The target is the NifB/NifX family molybdenum-iron cluster-binding protein from Gudongella oleilytica.

Target sequence: MRIGIPAEVKDINGPVSNNFGRTQYYFIYDDSNENYEFISNDAANSQGGAGVKAAQLVVDSKAEIVITPQLGENAAAVLNAANVQIYKCEDGTLMENIKLLKDGRLTLLSSIHKGYHGH

Starting nanobody, numbered sequentially along the chain: DVQLVESGGGLVQPGGSLRLSCAASGDIRRFNKLGWYRQAPGKQRELVATILGNGNTKYADSVKGRFTISRDNAKNTVYLQMNSLRPEDTAVYYCNAERPRLSGSGADYWGQGTLVTVSS

In silico complex, binder last:
Amino acid sequence: MRIGIPAEVKDINGPVSNNFGRTQYYFIYDDSNENYEFISNDAANSQGGAGVKAAQLVVDSKAEIVITPQLGENAAAVLNAANVQIYKCEDGTLMENIKLLKDGRLTLLSSIHKGYHGH
Amino acid sequence: DVQLVESGGGLVQPGGSLRLSCAASGDIRRFNKLGWYRQAPGKQRELVATILGNGNTKYADSVKGRFTISRDNAKNTVYLQMNSLRPEDTAVYYCNAERPRLSGSGADYWGQGTLVTVSS
């Protein structure tokens, strides 16, 4: 199972980015083999549609789960259409949030009735 | 750590309706998928319905259009509305909660079941 997390720096012990659509990188963690990569976000400097383009990039990377502090309505629509599950991050690093997810300590970012996100 | 308790089963005539409830002892937002399964005597447990965190649902073909799964995160409860019940719907119904399938994750959570009997 593959997990996507917005990141500003290429460091597994770095913080989660607060800006899903315009973050510099996505940390993509493959739990099946414990491998990871950082993919560059080509949408970070887009004049419009950054959230949609970024979410599509994450879907195309085969992420099945996203961990993020917040998520815009347009990005959420793309992730939800692909059945990507969206968890709210806690304070801590990229890898600390992976551990929290594995321990069942994270919760889904929003209820289904508030526009699919914690906006 | 989380317990699931089903209720709402009973005896009902063909064509009748029942609403099953599954109360969780913890926050159901921890689970990426919630569902109902059933097991008739002498048969394997089968999927009835699932609901994802985004609200997307999936149903067994045998129950489509008759059954509706829903969730209430504030009440930590999952529901199964069963309409137009048939004798072949007779089974023990189980609530299920799945965590993401990750290494080091524990097993899924299951309720003890509630019996639904559809008979004239």

All structures and outcomes described here come from computation, and none has been measured.

The first variant carries F31W in the nanobody's CDR1, and it ranks far worse than the starting design, which serves as the baseline. The original F31 only grazes target Y87 and L108. With tryptophan in its place, the complex cannot be modelled reliably, so there are no new contacts to inspect. The larger ring may not fit here, or may disturb the loop, but the light contacts of F31 do not explain so large a loss.

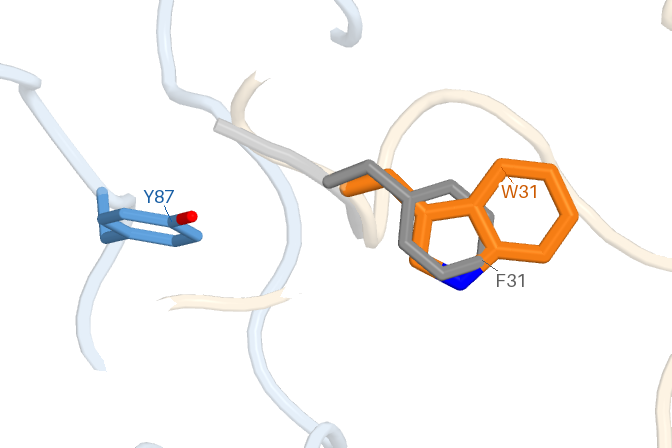
F31W beside target Y87, with the old side chain in gray, the new one in orange and the target's residues in blue. Here and below, any dashes link polar atoms that lie close in one sampled model; the description keeps to bonds found in a majority of the models.

With G104S/S105A in CDR3, the modelled interface deteriorates. Binder position 104 just brushes target K102 as either glycine or serine. The visible change is at binder position 105, where serine forms a hydrogen bond to the backbone of target K102 and alanine, lacking the hydroxyl, keeps only a faint contact. That lost bond is a plausible cause, although replacing glycine also restricts the shapes the loop can take, and the two effects cannot be separated.

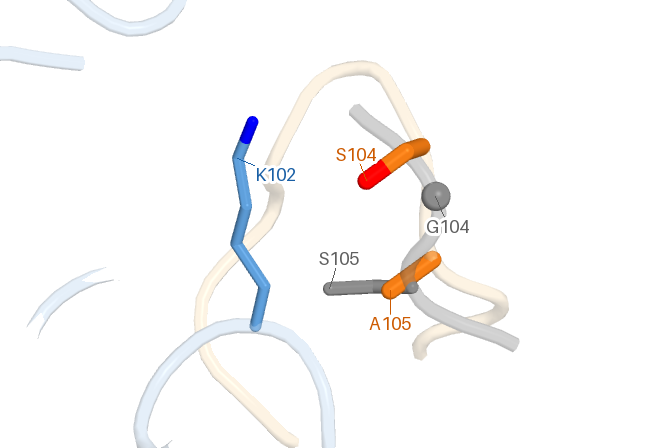
The mutations G104S/S105A, shown with target K102.

L102G, also in CDR3, is predicted to be very harmful. In the baseline, binder L102 nestles among target M1, I3, D31, L101 and K102, where the nonpolar side chains and the carbon stem of the lysine suit a leucine. Glycine removes that side chain and makes the backbone more flexible, and no dependable binding arrangement emerges. The leucine appears to be a hydrophobic anchor for the loop.

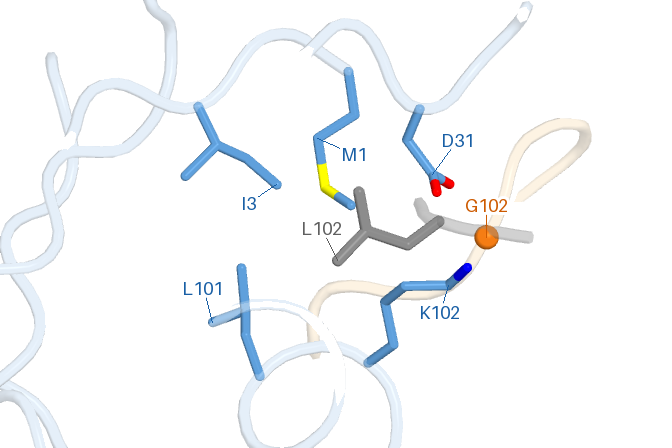
L102G among target M1, I3, D31, L101 and K102.

The modelled interface improves with N32Y/L52F, which places aromatic rings in CDR1 and CDR2. Binder N32 lies against target Q85 and has a backbone hydrogen bond to target Y87, whereas Y32 spreads across target M1, I65 and Q85. Binder L52 rests against target N83, and F52 reaches both N83 and Q85. Nearby, binder N54 gives up its packing with target N80 and its bond to that residue's backbone, gaining a backbone hydrogen bond and close contact with target Q85.

The rings probably help by covering more surface, since a flat aromatic face can lie against the amides of asparagine and glutamine as well as against nonpolar side chains. The credit belongs to the pair, and both mutations enter the baseline.

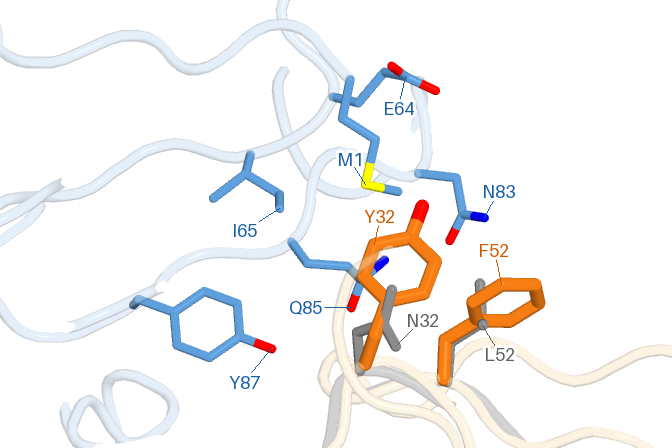
N32Y/L52F with target M1, E64, I65, N83, Q85 and Y87.

G53W, next to the new phenylalanine in CDR2, ranks far worse. Binder G53 makes a backbone hydrogen bond to target Q85, which brings the loop's main chain close to a target strand. The tryptophan variant yields no trustworthy model of the complex. A likely reading is that this close approach leaves no room for a bulky ring.

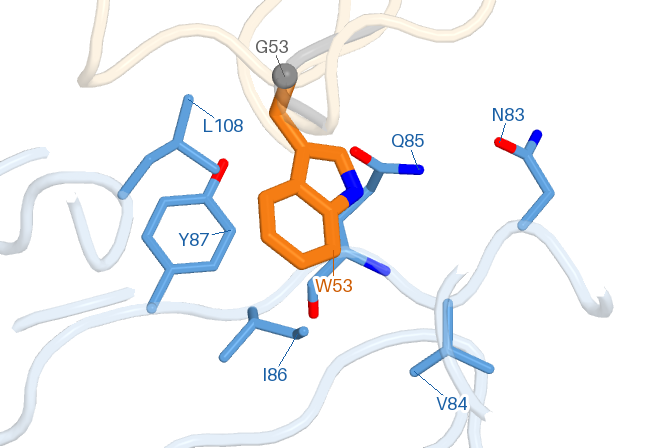
G53W laid onto the earlier design's pose, with target N83, V84, Q85, I86, Y87 and L108.

A smaller substitution at the same position, G53V, is also predicted to be very harmful. Again the nanobody cannot be placed with confidence, so the fate of the bond to target Q85 is unknown. Taken together, the two variants suggest that even moderate bulk is too much, or that the loop needs a backbone conformation that glycine adopts far more easily than other residues.

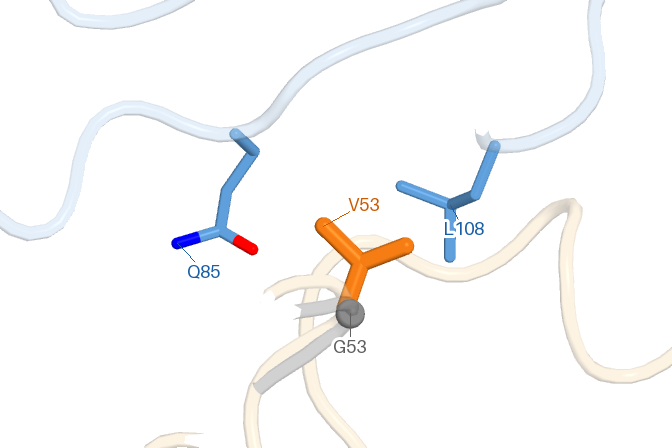
G53V laid onto the earlier design's pose, with target Q85 and L108.

Combining Y32Q in CDR1 with L102I in CDR3 makes the modelled interface deteriorate sharply, leaving no well-defined complex. Glutamine removes the ring that covers target M1, I65 and Q85. Isoleucine is as hydrophobic as leucine, but it branches closer to the backbone and may fit differently among target I3, D31, L101 and K102. Either mutation could be responsible, so this variant does not establish that isoleucine alone is unacceptable.

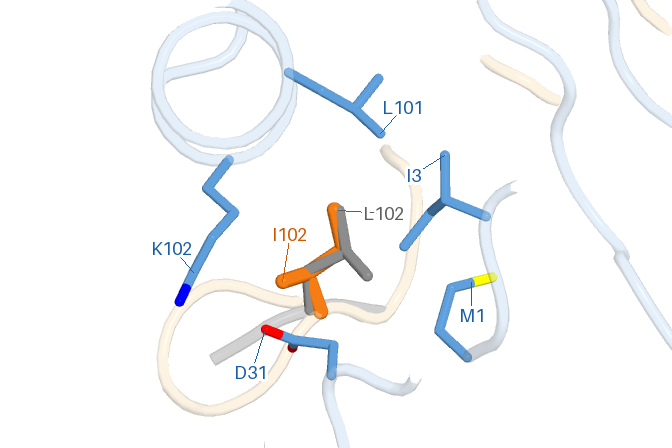
The L102I mutation with target M1, I3, D31, L101 and K102.

The CDR3 variant R101I/L102A ranks far below the baseline. Binder R101 has only a marginal contact with target M1, and I101 has equally marginal ones with target D31 and K102. Shortening binder L102 to alanine gives up its packing, leaving just a light touch on target K102. The losses spread: binder S103 drops its hydrogen bonds to target D31, and binder Y32 no longer lies against target I65.

New hydrogen bonds, from the backbone of binder R30 to target Y87 and from binder R99 to the backbone of target K102, do not compensate. In light of L102G, the shortened anchor is the likelier cause, though R101I may contribute.

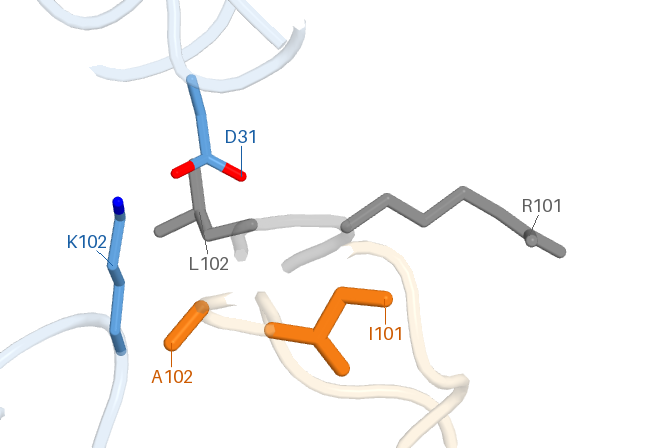
R101I/L102A with target D31 and K102, the old binder laid onto the new pose.

R99L, in CDR3, is predicted to be helpful. The arginine skims target K102, D103 and G104 without engaging them closely, while the leucine settles against target G104. The backbone hydrogen bond from binder R30 to target Y87, seen in the starting design but absent from the current baseline, also returns. Glycine leaves the target's backbone exposed, and a compact nonpolar side chain may cover it better than a long, charged one that is costly to strip of water. The baseline now contains N32Y/L52F/R99L.

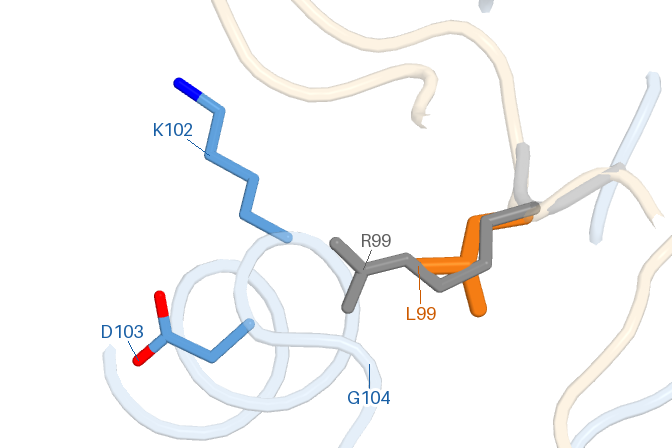
R99L beside target K102, D103 and G104.

The modelled interface deteriorates greatly with N54K/R101P, spanning CDR2 and CDR3. In the baseline, binder N54 hydrogen bonds to target N80 and N83, and it meets target Q85 through both a backbone hydrogen bond and packing. K54 merely leans against target N80. Binder F52 also loses its packing with target N83, binder N56 its bond to the backbone of target N80, and binder R30 its bond to target Y87.

Binder P101 sits closer against target M1 than the arginine does, but proline also constrains the loop. The broken CDR2 network points toward N54K, since a short amide can both donate and accept hydrogen bonds while the lysine side chain can only donate. A role for the proline cannot be excluded.

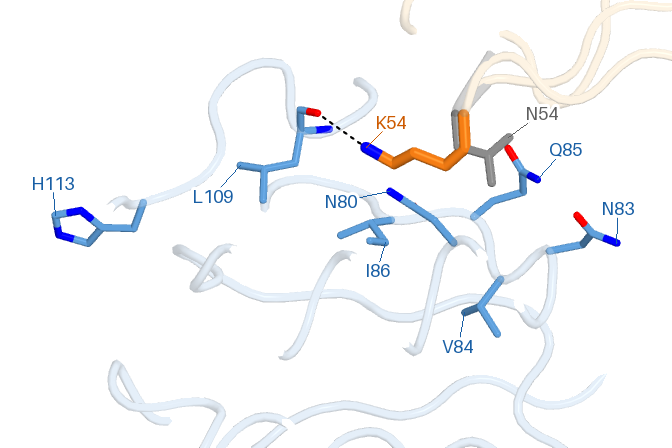
The N54K mutation with target N80, N83, V84, Q85, I86, L109 and H113.

S103R in CDR3 is predicted to be harmless, ranking about level with the baseline. Binder S103 bonds to target D31 through its backbone and to target D31 and K102 through its side chain. Arginine gives up the side-chain bonds, but its backbone bonds to both residues and it lies along target D31 and S32. The exchange appears to be even, and the baseline keeps its serine.

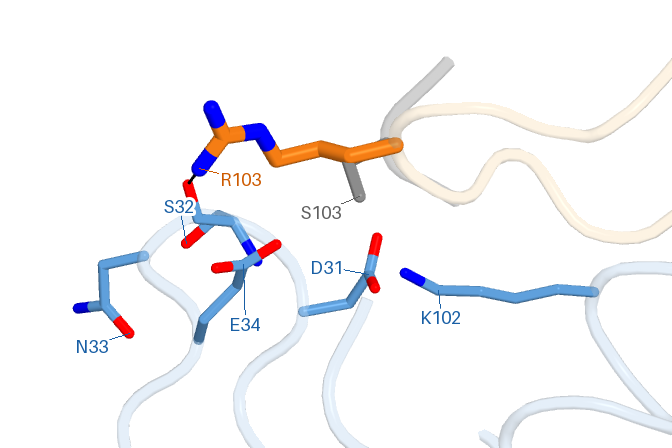
S103R with target D31, S32, N33, E34 and K102.

Removing that side chain with S103G gives a variant that ranks worse. The backbone hydrogen bond to target D31 survives, but the hydroxyl's bonds to target D31 and K102 disappear with nothing to replace them. Since arginine is tolerated, the position does not seem to require serine itself. What may matter is staying engaged with both target residues, as serine and arginine do.

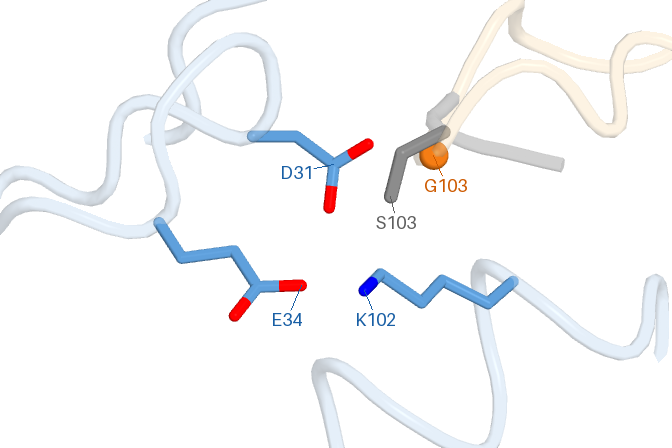
S103G with target D31, E34 and K102.

Y32M/F52S replaces both of the rings introduced earlier and is predicted to be harmful. Binder M32 keeps contact with target M1 and Q85, along with the backbone hydrogen bond to target Y87, but it misses target I65. Binder S52 loses target N83 and scarcely reaches Q85. Binder N54 gains hydrogen bonds to target Q85 and to the backbone of target V84, yet these do not make up the difference. The result supports the value of broad coverage here without showing which ring matters more.

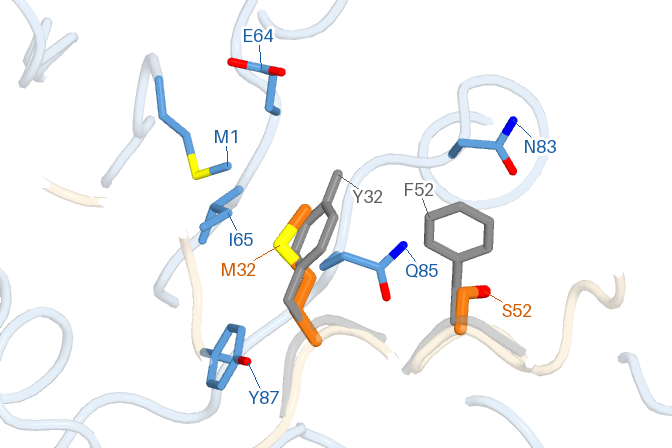
Y32M/F52S with target M1, E64, I65, N83, Q85 and Y87.

With P100W in CDR3, the modelled interface deteriorates severely, and the nanobody has no reliable placement on the target. Binder P100 tucks against target I65, Y87 and L101, a hydrophobic patch well suited to its small ring. Tryptophan is hydrophobic too, so the problem is more probably its size, or the loss of the backbone rigidity that proline gives the loop near its leucine anchor.

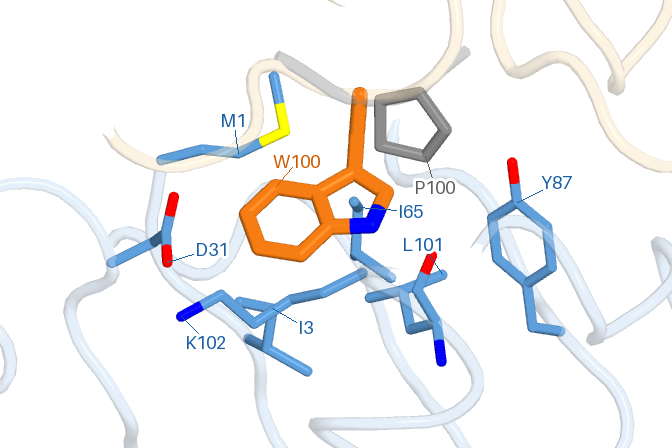
P100W among target M1, I3, D31, I65, Y87, L101 and K102.

Y32R/P100W likewise ranks far worse and gives no credible complex. Arginine would put a charge where binder Y32 covers the nonpolar target residues M1 and I65, which seems a poor match. However, P100W causes a comparable loss by itself, so this variant says little about arginine at position 32.

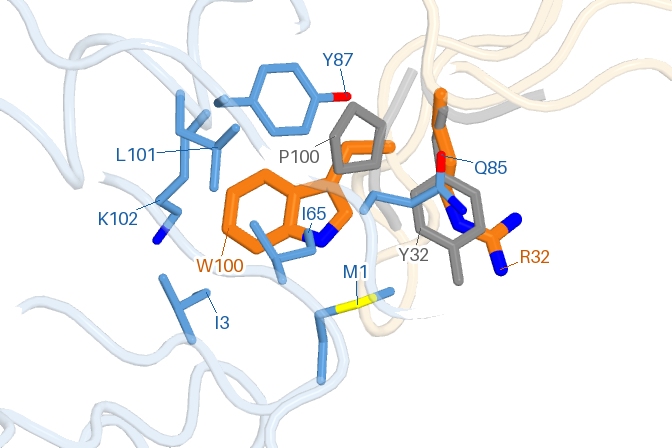
Y32R/P100W with target M1, I3, I65, Q85, Y87, L101 and K102.

The pair Y32F/S103D is predicted to be strongly harmful. Binder F32 preserves the tyrosine's packing with target M1, I65 and Q85 and its backbone hydrogen bond to target Y87. Binder D103 keeps only the backbone bond to target D31, losing the serine's side-chain bonds to target D31 and K102.

Glycine loses the same bonds at a smaller cost, so something more is probably involved. Repulsion between the new aspartate and target D31 is a reasonable explanation, although an effect of removing the tyrosine hydroxyl remains possible.

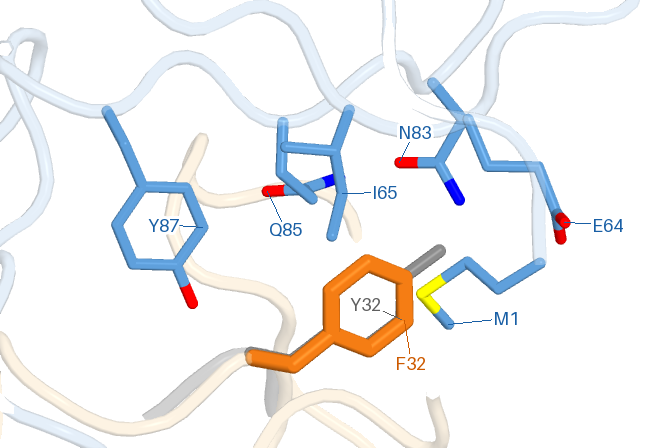
The Y32F mutation with target M1, E64, I65, N83, Q85 and Y87.

F31Y adds a single hydroxyl in CDR1 and ranks worse than the baseline. Like the phenylalanine, binder Y31 makes only glancing contact with target Y87 and L108, while binder L99 loses its packing against target G104. The hydroxyl may shift neighbouring residues without finding a partner on the target. Together with F31W, this suggests that position 31 has little room to grow, despite its slight contact with the target.

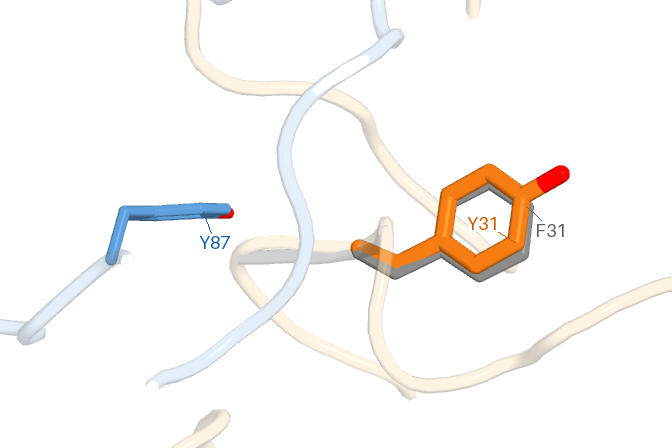
F31Y beside target Y87.

The best design overall carries N32Y/L52F/R99L. It ranks far better than the starting nanobody, and its predicted interface is moderately confident.

Final sequence: DVQLVESGGGLVQPGGSLRLSCAASGDIRRFYKLGWYRQAPGKQRELVATIFGNGNTKYADSVKGRFTISRDNAKNTVYLQMNSLRPEDTAVYYCNAELPRLSGSGADYWGQGTLVTVSS

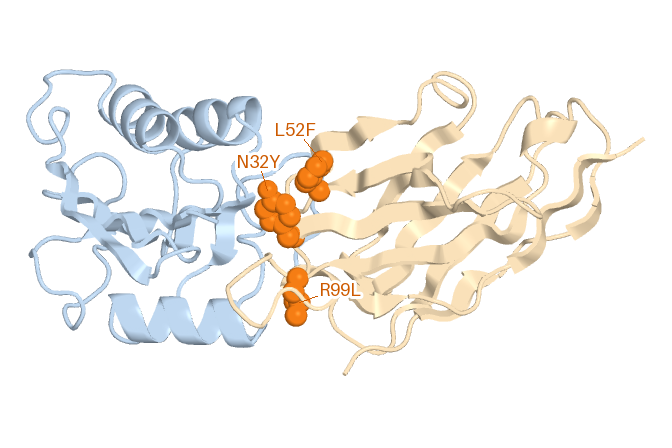
The whole final complex, with the target in pale blue, the binder in pale orange and the side chains that differ from the start as orange spheres.

Against this target, the predictions favor nonpolar packing bordered by short-range hydrogen bonds. In CDR3, binder L102 occupies the patch formed by target M1, I3, D31, L101 and K102, the compact P100 meets target I65, Y87 and L101, and L99 covers target G104. Aromatic rings at binder positions 32 and 52 are favored as a pair, spanning target M1, I65, N83 and Q85.

Around this core, the favored design keeps G53 close to target Q85 and uses the small amides of N54 and N56 to bond with target N80 and N83. Binder position 103 accepts serine or arginine, both of which engage target D31 and K102. Binder R29 contacts target T107 and L108, and R30 bonds to target Y87 and G104, though neither arginine is tested by mutation.

The predictions argue against shrinking binder L102, adding bulk at G53 or P100, enlarging F31, or stripping the side chain from S103. On the less certain evidence of paired mutations, they also disfavor lysine at binder position 54, aspartate at 103 and the G104S/S105A change in CDR3.